Side-chain replacements in a nanobody directed at a Cro/CI family regulator

The chemical problem at this site is to cover a small nonpolar patch bordered by charge. A phenylalanine, a leucine and an alanine on the target's helices lie among arginine, lysine and glutamate side chains, next to a glycine-rich loop that offers mostly backbone. The target is a Cro/CI family transcriptional regulator from Oceanospirillales, possibly one domain of it, and the binder is a 119-residue nanobody. All structures and binding effects described here are computed predictions, with no measurement behind them.

Target sequence: MNTYQKLLKRFDGNKSRVAKALGISQPAVTQWKGVIPRSQADRVDELTGGEISIAEIVRDHRRARQVRDK

Starting nanobody sequence: QVQLAETGGGLVQPGGARTLSCAASESGARIVITGWYRQAPGKPRELVAEIYFNGIISYGDSLKGRFTISRDNAANTVNLQMNNLAPEDTALYYCNALALVSRRLYTYWGQGTQVTVSS

Modelled complex:
């Protein structure tokens, strides 16, 4: 389970709840396409008390790029 | 680590109004979302309203502007103002919270308070 899936699970599978907790629109969360953007890493880390860390978000972002570039 | 106590339930005449209050008692927790849910007999539990730590508010789809959620910082409560009540609003109303406790988000539920709209 990647960092996006963990975050979504903590908000009851609800993208709208994730969006509101981060102060962004629900369409913006949909545009993530299942990967938390680097621009949101600090907010997600803070929101979750480090359960979902900046380092883990960056790792998942790098993995997503590697898959796409293959 | 979070305890939720609902007050304000009871019997109401059709067209009446009622305010429900949710008091949170917590130790070592930061509340992210406080909300009100309701469940009528034989129906699934549904979101009525919720308020986020950053002040954003969201309402359930079927409420049509009759219900208002607010935070009372002086009383440390989250309140649900219900207006123009109808028999279909009869339900057990639950306070709910999503809270950060020891570096993890957990969901907490109150025991519920009954609102009954008489025919």
């Amino acid at each position: 389970m990647n960092t996006y899936q963990k975050l979504l699970k903590r908000f009851d599978g609800n993208k709208s709840r994730v969006a509101k907790a981060l102060g962004i629109s629900q369409p913006a969360v949909t545009q993530w396409k299942g990967v938390i953007p680097r621009s949101q890493a600090d907010r997600v880390d803070e929101l979750t008390g480090g359960e979902i860390s900046i380092a883990e978000i960056v790792r998942d972002h790098r993995r997503a790029r590697q898959v796409r570039d293959k | 680590q979070v305890q939720l106590a609902e007050t304000g339930g009871g019997l109401v005449q059709p067209g009446g109004a009622r305010t429900l209050s949710c008091a949170a008692s917590e130790s070592g927790a930061r509340i992210v979302i406080t909300g009100w849910y309701r469940q009528a007999p034989g129906k699934p539990r549904e979101l009525v309203a919720e308020i986020y730590f950053n002040g954003i508010i969201s309402y359930g789809d079927s409420l049509k502007g009759r219900f208002t959620i607010s935070r009372d910082n002086a009383a440390n409560t989250v309140n649900l103002q219900m207006n123009n009540l109808a028999p279909e609003d009869t339900a057990l109303y639950y306070c709910n919270a999503l809270a950060l406790v020891s570096r993890r988000l957990y969901t907490y539920w109150g025991q519920g308070t009954q609102v009954t709209v008489s025919s």

Residues are numbered sequentially along each chain, without an antibody numbering scheme. In the starting model, the binder's CDR1 lies against target Phe11, Glu46 and Leu47, and CDR2 covers target Arg17, Lys20 and Ala21. CDR3 reaches target Arg10, Phe11 and the stretch from Thr48 to Glu51. Each candidate carries one replacement in the binder and is compared with the reference, the best design up to that point, which is initially the starting nanobody.

1. E50D shortens an acidic side chain in CDR2, where Glu50 forms a salt bridge with target Arg17. The modelled interaction gets weaker, and the starting design remains the reference. Asp50 still pairs with Arg17, so the presence of a salt bridge is not the whole story. With one methylene fewer, aspartate probably meets the arginine at a less favorable distance or angle.

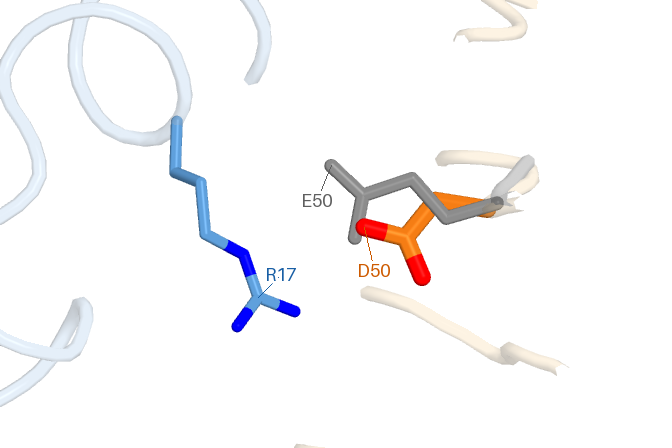
Close-up of E50D beside target Arg17, with the old side chain in gray, the new one in orange and target residues in blue. In every panel, a dashed line is a polar contact in that particular model; the text goes by what most predictions agree on, which may be fewer bonds.

2. S58A removes the hydroxyl from Ser58, a CDR2 residue resting against target Lys20. The modelled interaction gets stronger, and this candidate becomes the reference. Ala58 touches the same lysine, so the contacts do not explain the gain. One possibility is that a hydroxyl held so close to the backbone is poorly placed against the hydrocarbon part of the lysine.

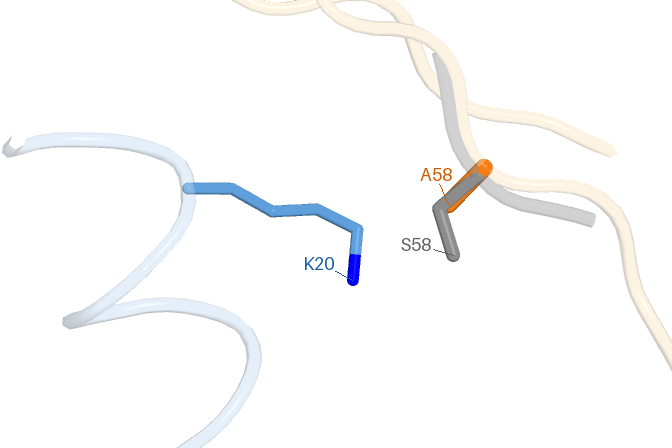
Close-up of S58A with target Lys20.

3. R104F puts an aromatic ring in place of CDR3 Arg104, which lies near the like charge of target Arg10 and, in the starting model, touches target Glu51. The modelled interaction becomes much weaker, and the replacement is dropped. No reliable binding pose emerges, so the new contacts are unknown. Any relief of repulsion from Arg10 is apparently outweighed, perhaps because a ring suits this charged edge poorly and cannot complement Glu51.

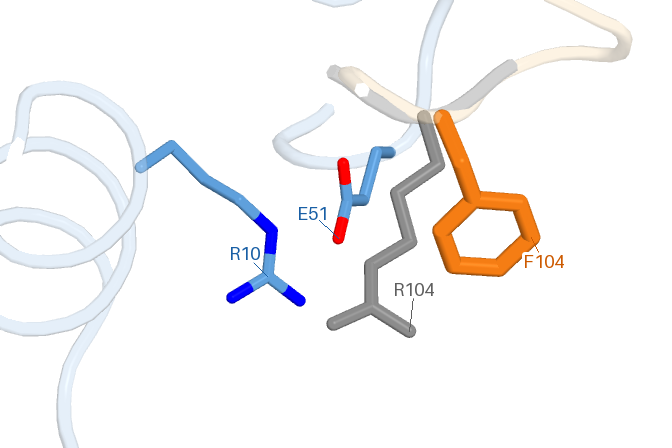
Close-up of R104F with target Arg10 and Glu51.

4. R103K exchanges one basic residue for another in CDR3. Arg103 lies along target Gly49 and Gly50 and hydrogen-bonds to their backbone. A much weaker modelled interaction results, and the reference keeps its arginine. Lys103 still touches Gly49 but loses the hydrogen bonds and the contact with Gly50. Positive charge alone seems insufficient: the flat guanidinium group can both lie against a glycine loop and donate to its carbonyls, which an amine does less well.

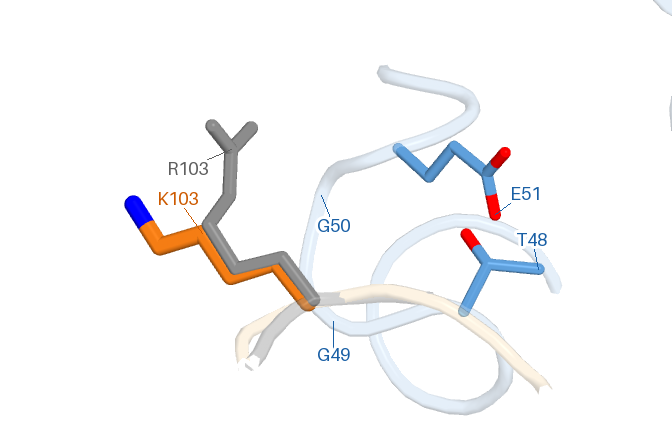
Close-up of R103K with the target segment from Thr48 to Glu51.

5. Y52R replaces the CDR2 tyrosine that lies across target Arg17, Lys20 and Ala21. This candidate's modelled interaction is far weaker, and Tyr52 stays. The variant cannot be placed on the target with any certainty. A tyrosine ring is well suited to covering an alanine and the hydrocarbon stems of basic residues, whereas arginine probably gives up that fit and brings positive charge between two like charges.

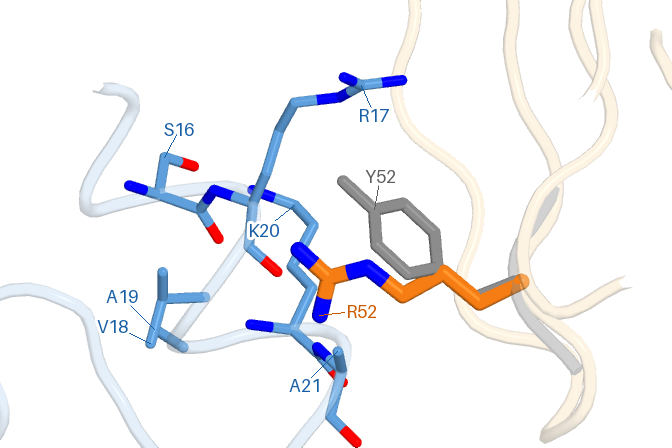
Close-up of Y52R, superimposed on the reference pose, with the target segment from Ser16 to Ala21.

6. E50Y substitutes a large neutral ring for Glu50, the CDR2 salt-bridge partner of target Arg17. The modelled interaction weakens sharply, and the reference is unchanged. The prediction yields no dependable arrangement of the complex. Tyrosine removes the complementary charge and may also crowd the site. Together with E50D, this suggests that the position needs both the negative charge and the reach of glutamate.

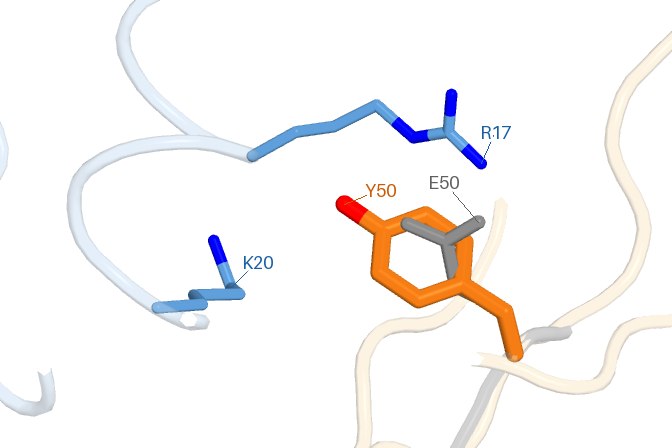
Close-up of E50Y, superimposed on the reference pose, with target Arg17 and Lys20.

7. R103F places phenylalanine in CDR3 where Arg103 contacts and hydrogen-bonds to the backbone of target Gly49 and Gly50. The outcome is a far weaker modelled interaction, so the candidate is set aside. Its position on the target is unresolved. Phenylalanine offers a flat face but no hydrogen-bond donor, and a flat face alone is probably not enough for this stretch of exposed backbone.

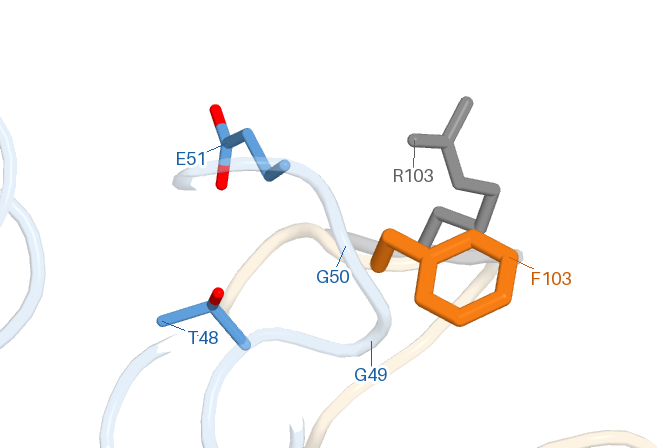
Close-up of R103F, superimposed on the reference pose, with target Thr48, Gly49, Gly50 and Glu51.

8. N54G removes the side chain of CDR2 Asn54, which hydrogen-bonds to the backbone of target Lys20. The modelled interaction gets much weaker, and Asn54 is retained. No trustworthy pose is available to inspect. The likely cost is the loss of the amide that ties this loop to the target helix, and the added flexibility of glycine may contribute.

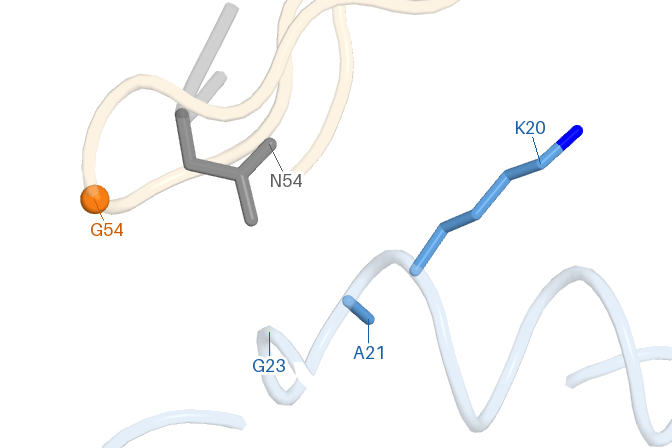
Close-up of N54G with target Lys20, Ala21 and Gly23.

9. R103H introduces an imidazole ring at the CDR3 position where arginine engages target Gly49 and Gly50. Here the modelled interaction is far weaker, leaving the reference as it is. The candidate has no well-defined binding mode. Histidine can donate a hydrogen bond, but it is shorter and usually uncharged. The results for lysine, phenylalanine and histidine together suggest that this reference relies on arginine's combination of length, planarity and donor groups.

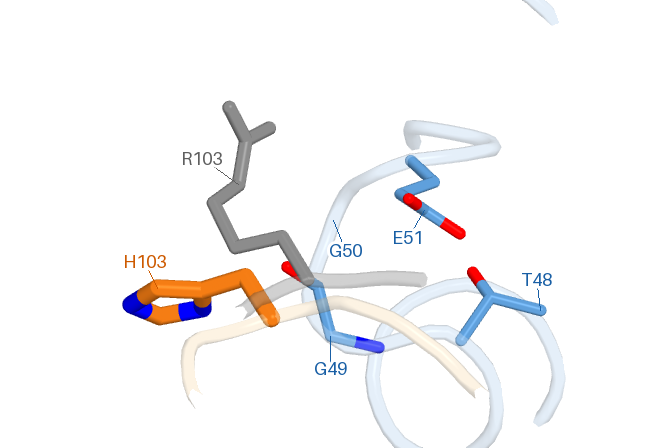
Close-up of R103H with target residues Thr48 through Glu51.

10. L100T puts a smaller, polar, branched side chain in place of CDR3 Leu100, which rests on target Thr48 and Gly49. The modelled interaction strengthens, and the new reference carries S58A+L100T. Thr100 touches the same target residues, while its neighbors shift. Binder Leu105 gains contact with target Thr48 and a backbone hydrogen bond to target Glu51, and binder Arg103 no longer presses against Gly49. The smaller residue probably lets CDR3 settle more favorably along the target loop.

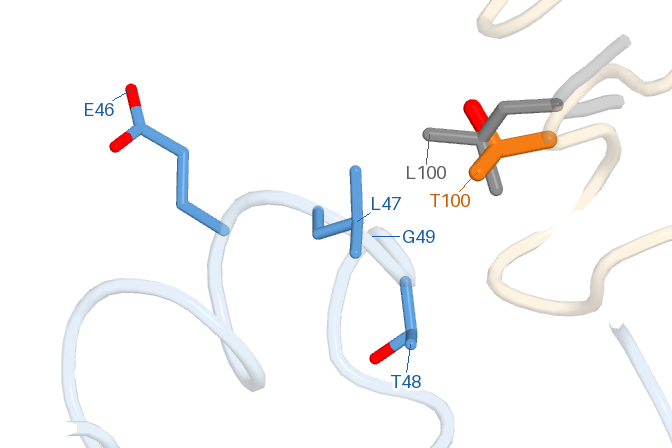
Close-up of L100T with target Glu46, Leu47, Thr48 and Gly49.

11. S102D adds a negative charge to CDR3 at Ser102, which has no persistent contact with the target. The modelled interaction is essentially unchanged, and the replacement is not carried forward. Asp102 also stays clear of the target. The side chain probably faces solvent, too far from the target's basic residues for its charge to matter.

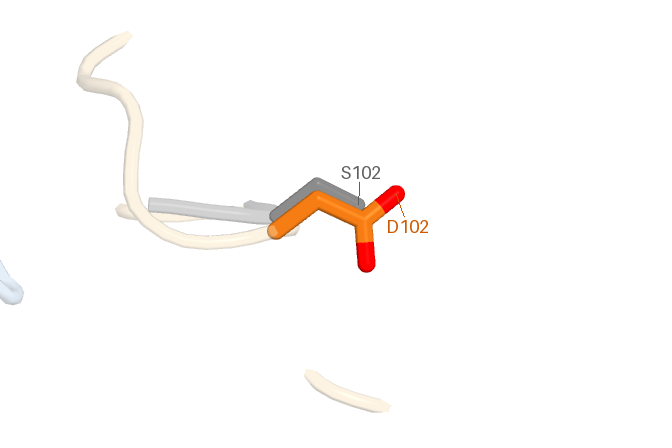
Close-up of S102D, with no target residue near enough to be drawn.

12. T34I makes CDR1 more hydrophobic at Thr34, a residue that does not consistently touch the target. No appreciable change in the modelled interaction follows, so the reference keeps Thr34. Ile34 makes no lasting contact either, although binder Phe53 now meets target Ala21. That indirect addition appears too minor to affect the overall result.

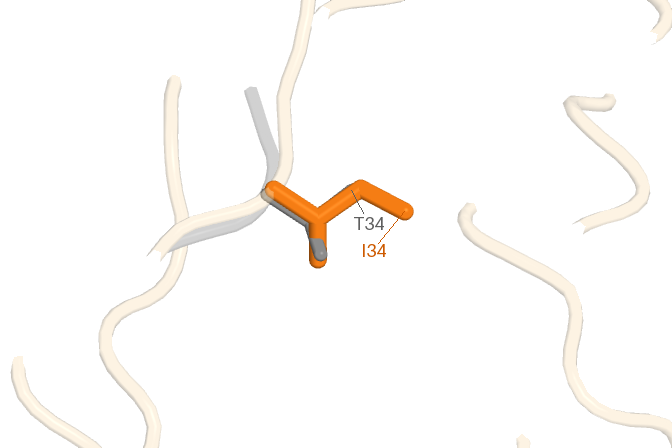
Close-up of T34I, which has no target residue within drawing range.

13. L105Y enlarges CDR3 Leu105, whose side chain fits against target Arg10, Phe11 and Thr48 and whose backbone hydrogen-bonds to target Glu51. The modelled interaction becomes far weaker, and leucine stays. The prediction does not settle on a credible complex. The space among these target residues probably suits a compact aliphatic group, and a longer, rigid ring with a hydroxyl may push the loop out of position.

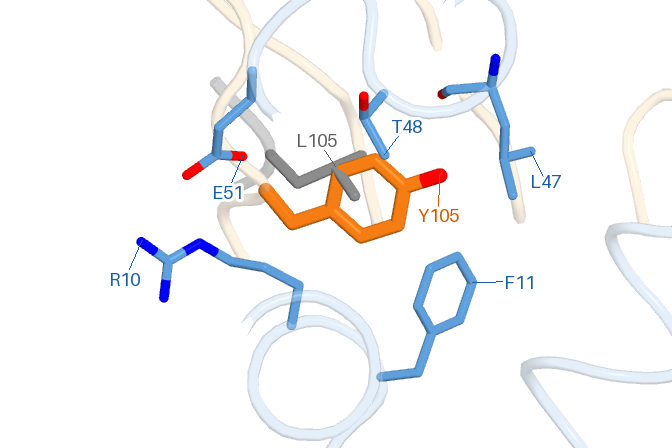
Close-up of L105Y, superimposed on the reference pose, with target Arg10, Phe11, Leu47, Thr48 and Glu51.

14. N96E places an acid at the base of CDR3, where Asn96 only grazes target Arg17. The modelled interaction weakens, and the candidate is not kept. Glu96 does form a salt bridge with Arg17, but binder Thr100 loses contact with target Gly49. Because binder Glu50 already pairs with this arginine, another acid may add little while disturbing the way CDR3 sits.

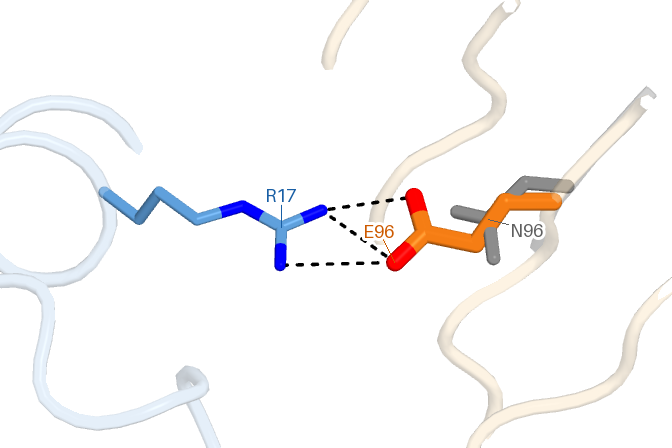
Close-up of N96E with target Arg17.

15. N96I makes the same CDR3 position nonpolar, removing the amide that brushes target Arg17. A large weakening of the modelled interaction follows, and Asn96 remains. Ile96 has similarly marginal contact with Arg17, binder Ile33 now touches that arginine, and binder Thr100 again parts from target Gly49. These small shifts do not account for the size of the effect. With both glutamate and isoleucine faring worse, asparagine may serve mainly to support the loop's shape.

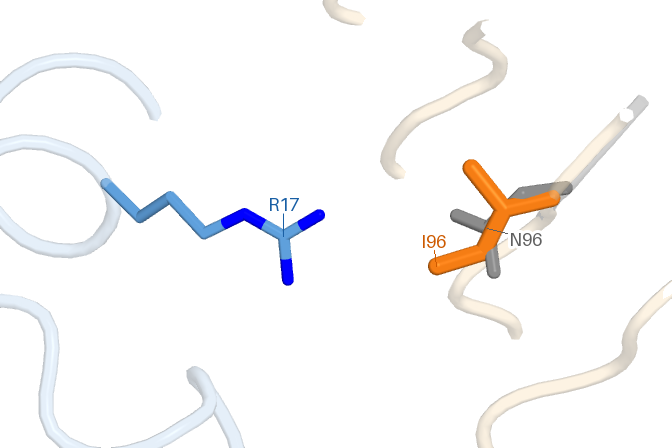
Close-up of N96I with target Arg17.

16. Y106R introduces a positive charge at CDR3 Tyr106, which has no sustained contact with the target. The modelled interaction gets stronger, making S58A+L100T+Y106R the reference. Arg106 forms a salt bridge with target Glu51, while binder Arg104 loses the one it had with that residue. Binder Arg30 also gains contact with target Leu47. Position 106 may offer a better approach to the glutamate, enough to offset the new arginine's proximity to the like charge of target Arg10.

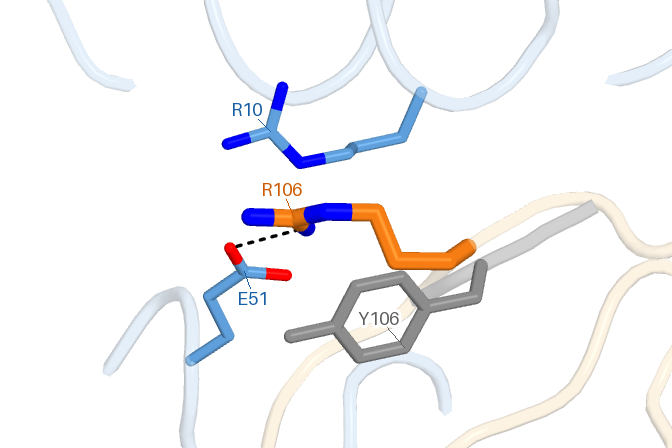
Close-up of Y106R with target Arg10 and Glu51.

17. T100L restores the original leucine in CDR3, where Thr100 in the current reference touches target Thr48. The modelled interaction is weaker, so threonine is retained. Leu100 reaches target Gly49 as well as Thr48, but binder Leu105 loses its backbone hydrogen bond to target Glu51. Binder Arg30 also loses both its packing and its hydrogen bond with target Leu47. The Leu105 bond thus accompanies threonine in both directions of the exchange, supporting the inference that leucine's bulk keeps neighboring residues from seating well.

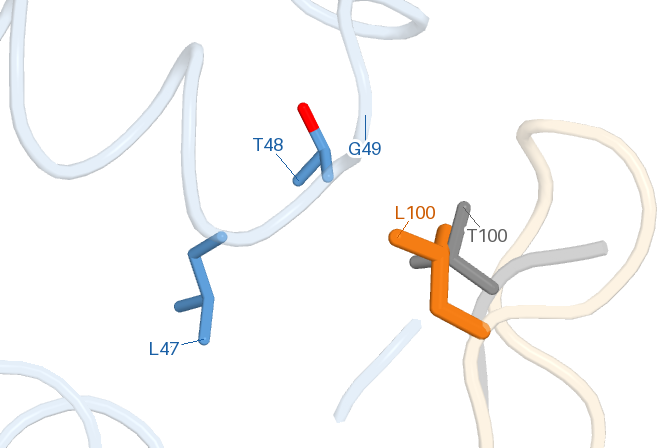
Close-up of T100L with target Leu47, Thr48 and Gly49.

18. A58Q lengthens the CDR2 side chain at Ala58, which lies against target Lys20. The modelled interaction holds about level, and the reference keeps alanine. Gln58 maintains the contact with Lys20. Since a longer polar residue does about as well as alanine, the earlier gain over serine is unlikely to reflect a simple preference for small or nonpolar groups.

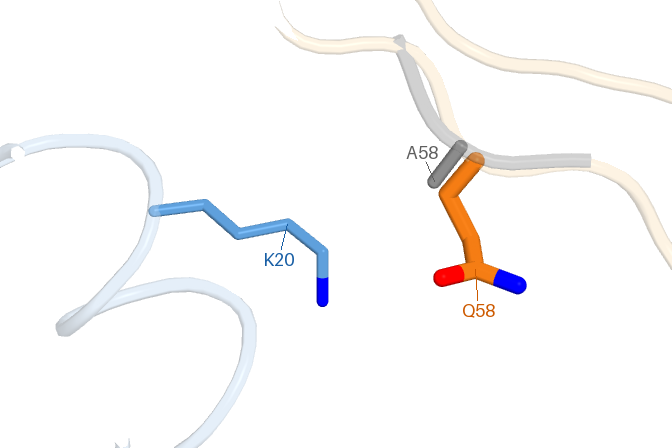
Close-up of A58Q with target Lys20.

19. L105P puts proline in CDR3 where Leu105 contacts target Arg10, Phe11 and Thr48 and makes a backbone hydrogen bond to target Glu51. The modelled interaction gets much weaker, and the replacement is discarded. No convincing pose is obtained. Proline has less reach, restricts the backbone and lacks the amide hydrogen that the bond to Glu51 may require. Considered with L105Y, the result suggests a close fit to leucine's size and shape.

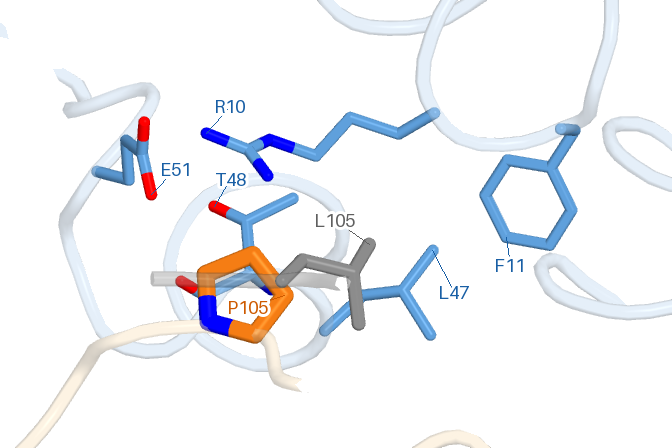
Close-up of L105P with target Arg10, Phe11, Leu47, Thr48 and Glu51.

The best design overall is S58A+L100T+Y106R. Its modelled interaction is much stronger than that of the starting nanobody, and its interface is predicted with confidence.

Final nanobody sequence: QVQLAETGGGLVQPGGARTLSCAASESGARIVITGWYRQAPGKPRELVAEIYFNGIIAYGDSLKGRFTISRDNAANTVNLQMNNLAPEDTALYYCNALATVSRRLRTYWGQGTQVTVSS

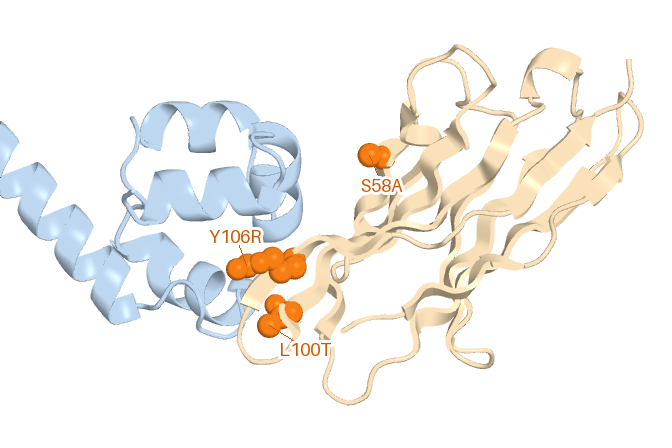
The whole final complex, with the target in pale blue, the binder in pale orange and the side chains that differ from the start as orange spheres.

For the nonpolar patch, the predictions favor aliphatic cover. Binder Val32, Ile33, Leu98 and Leu105 gather around target Phe11, while binder Val32 and Phe53 meet target Leu47. Binder Arg30 also touches Leu47 and hydrogen-bonds to the target backbone there and at Glu46. Of these binder positions only 105 is varied, and it favors leucine over both a larger ring and proline.

Along the target helix bearing Arg17, Lys20 and Ala21, the predictions favor a binder with a full-length acid at 50, tyrosine at 52 and a hydrogen-bonding amide at 54. Binder Ile56 and Ala58 lie against the lysine, and glutamine serves about as well at 58. Positive charge at 52 is disfavored, as is replacing binder Asn96 with an extra acid or with isoleucine.

At the target segment from Thr48 to Glu51, the predictions favor threonine over leucine at binder position 100 and an arginine at 106 to pair with Glu51. Binder Arg103 and Arg104 are not among the final model's steady contacts, but every replacement tried for them in an earlier reference is predicted to be very costly, so both are best retained. The replacements at binder positions 34 and 102, away from the target, offer no predicted gain. The main thing to avoid is adding a salt bridge or extra bulk at the expense of how CDR3 sits against the target.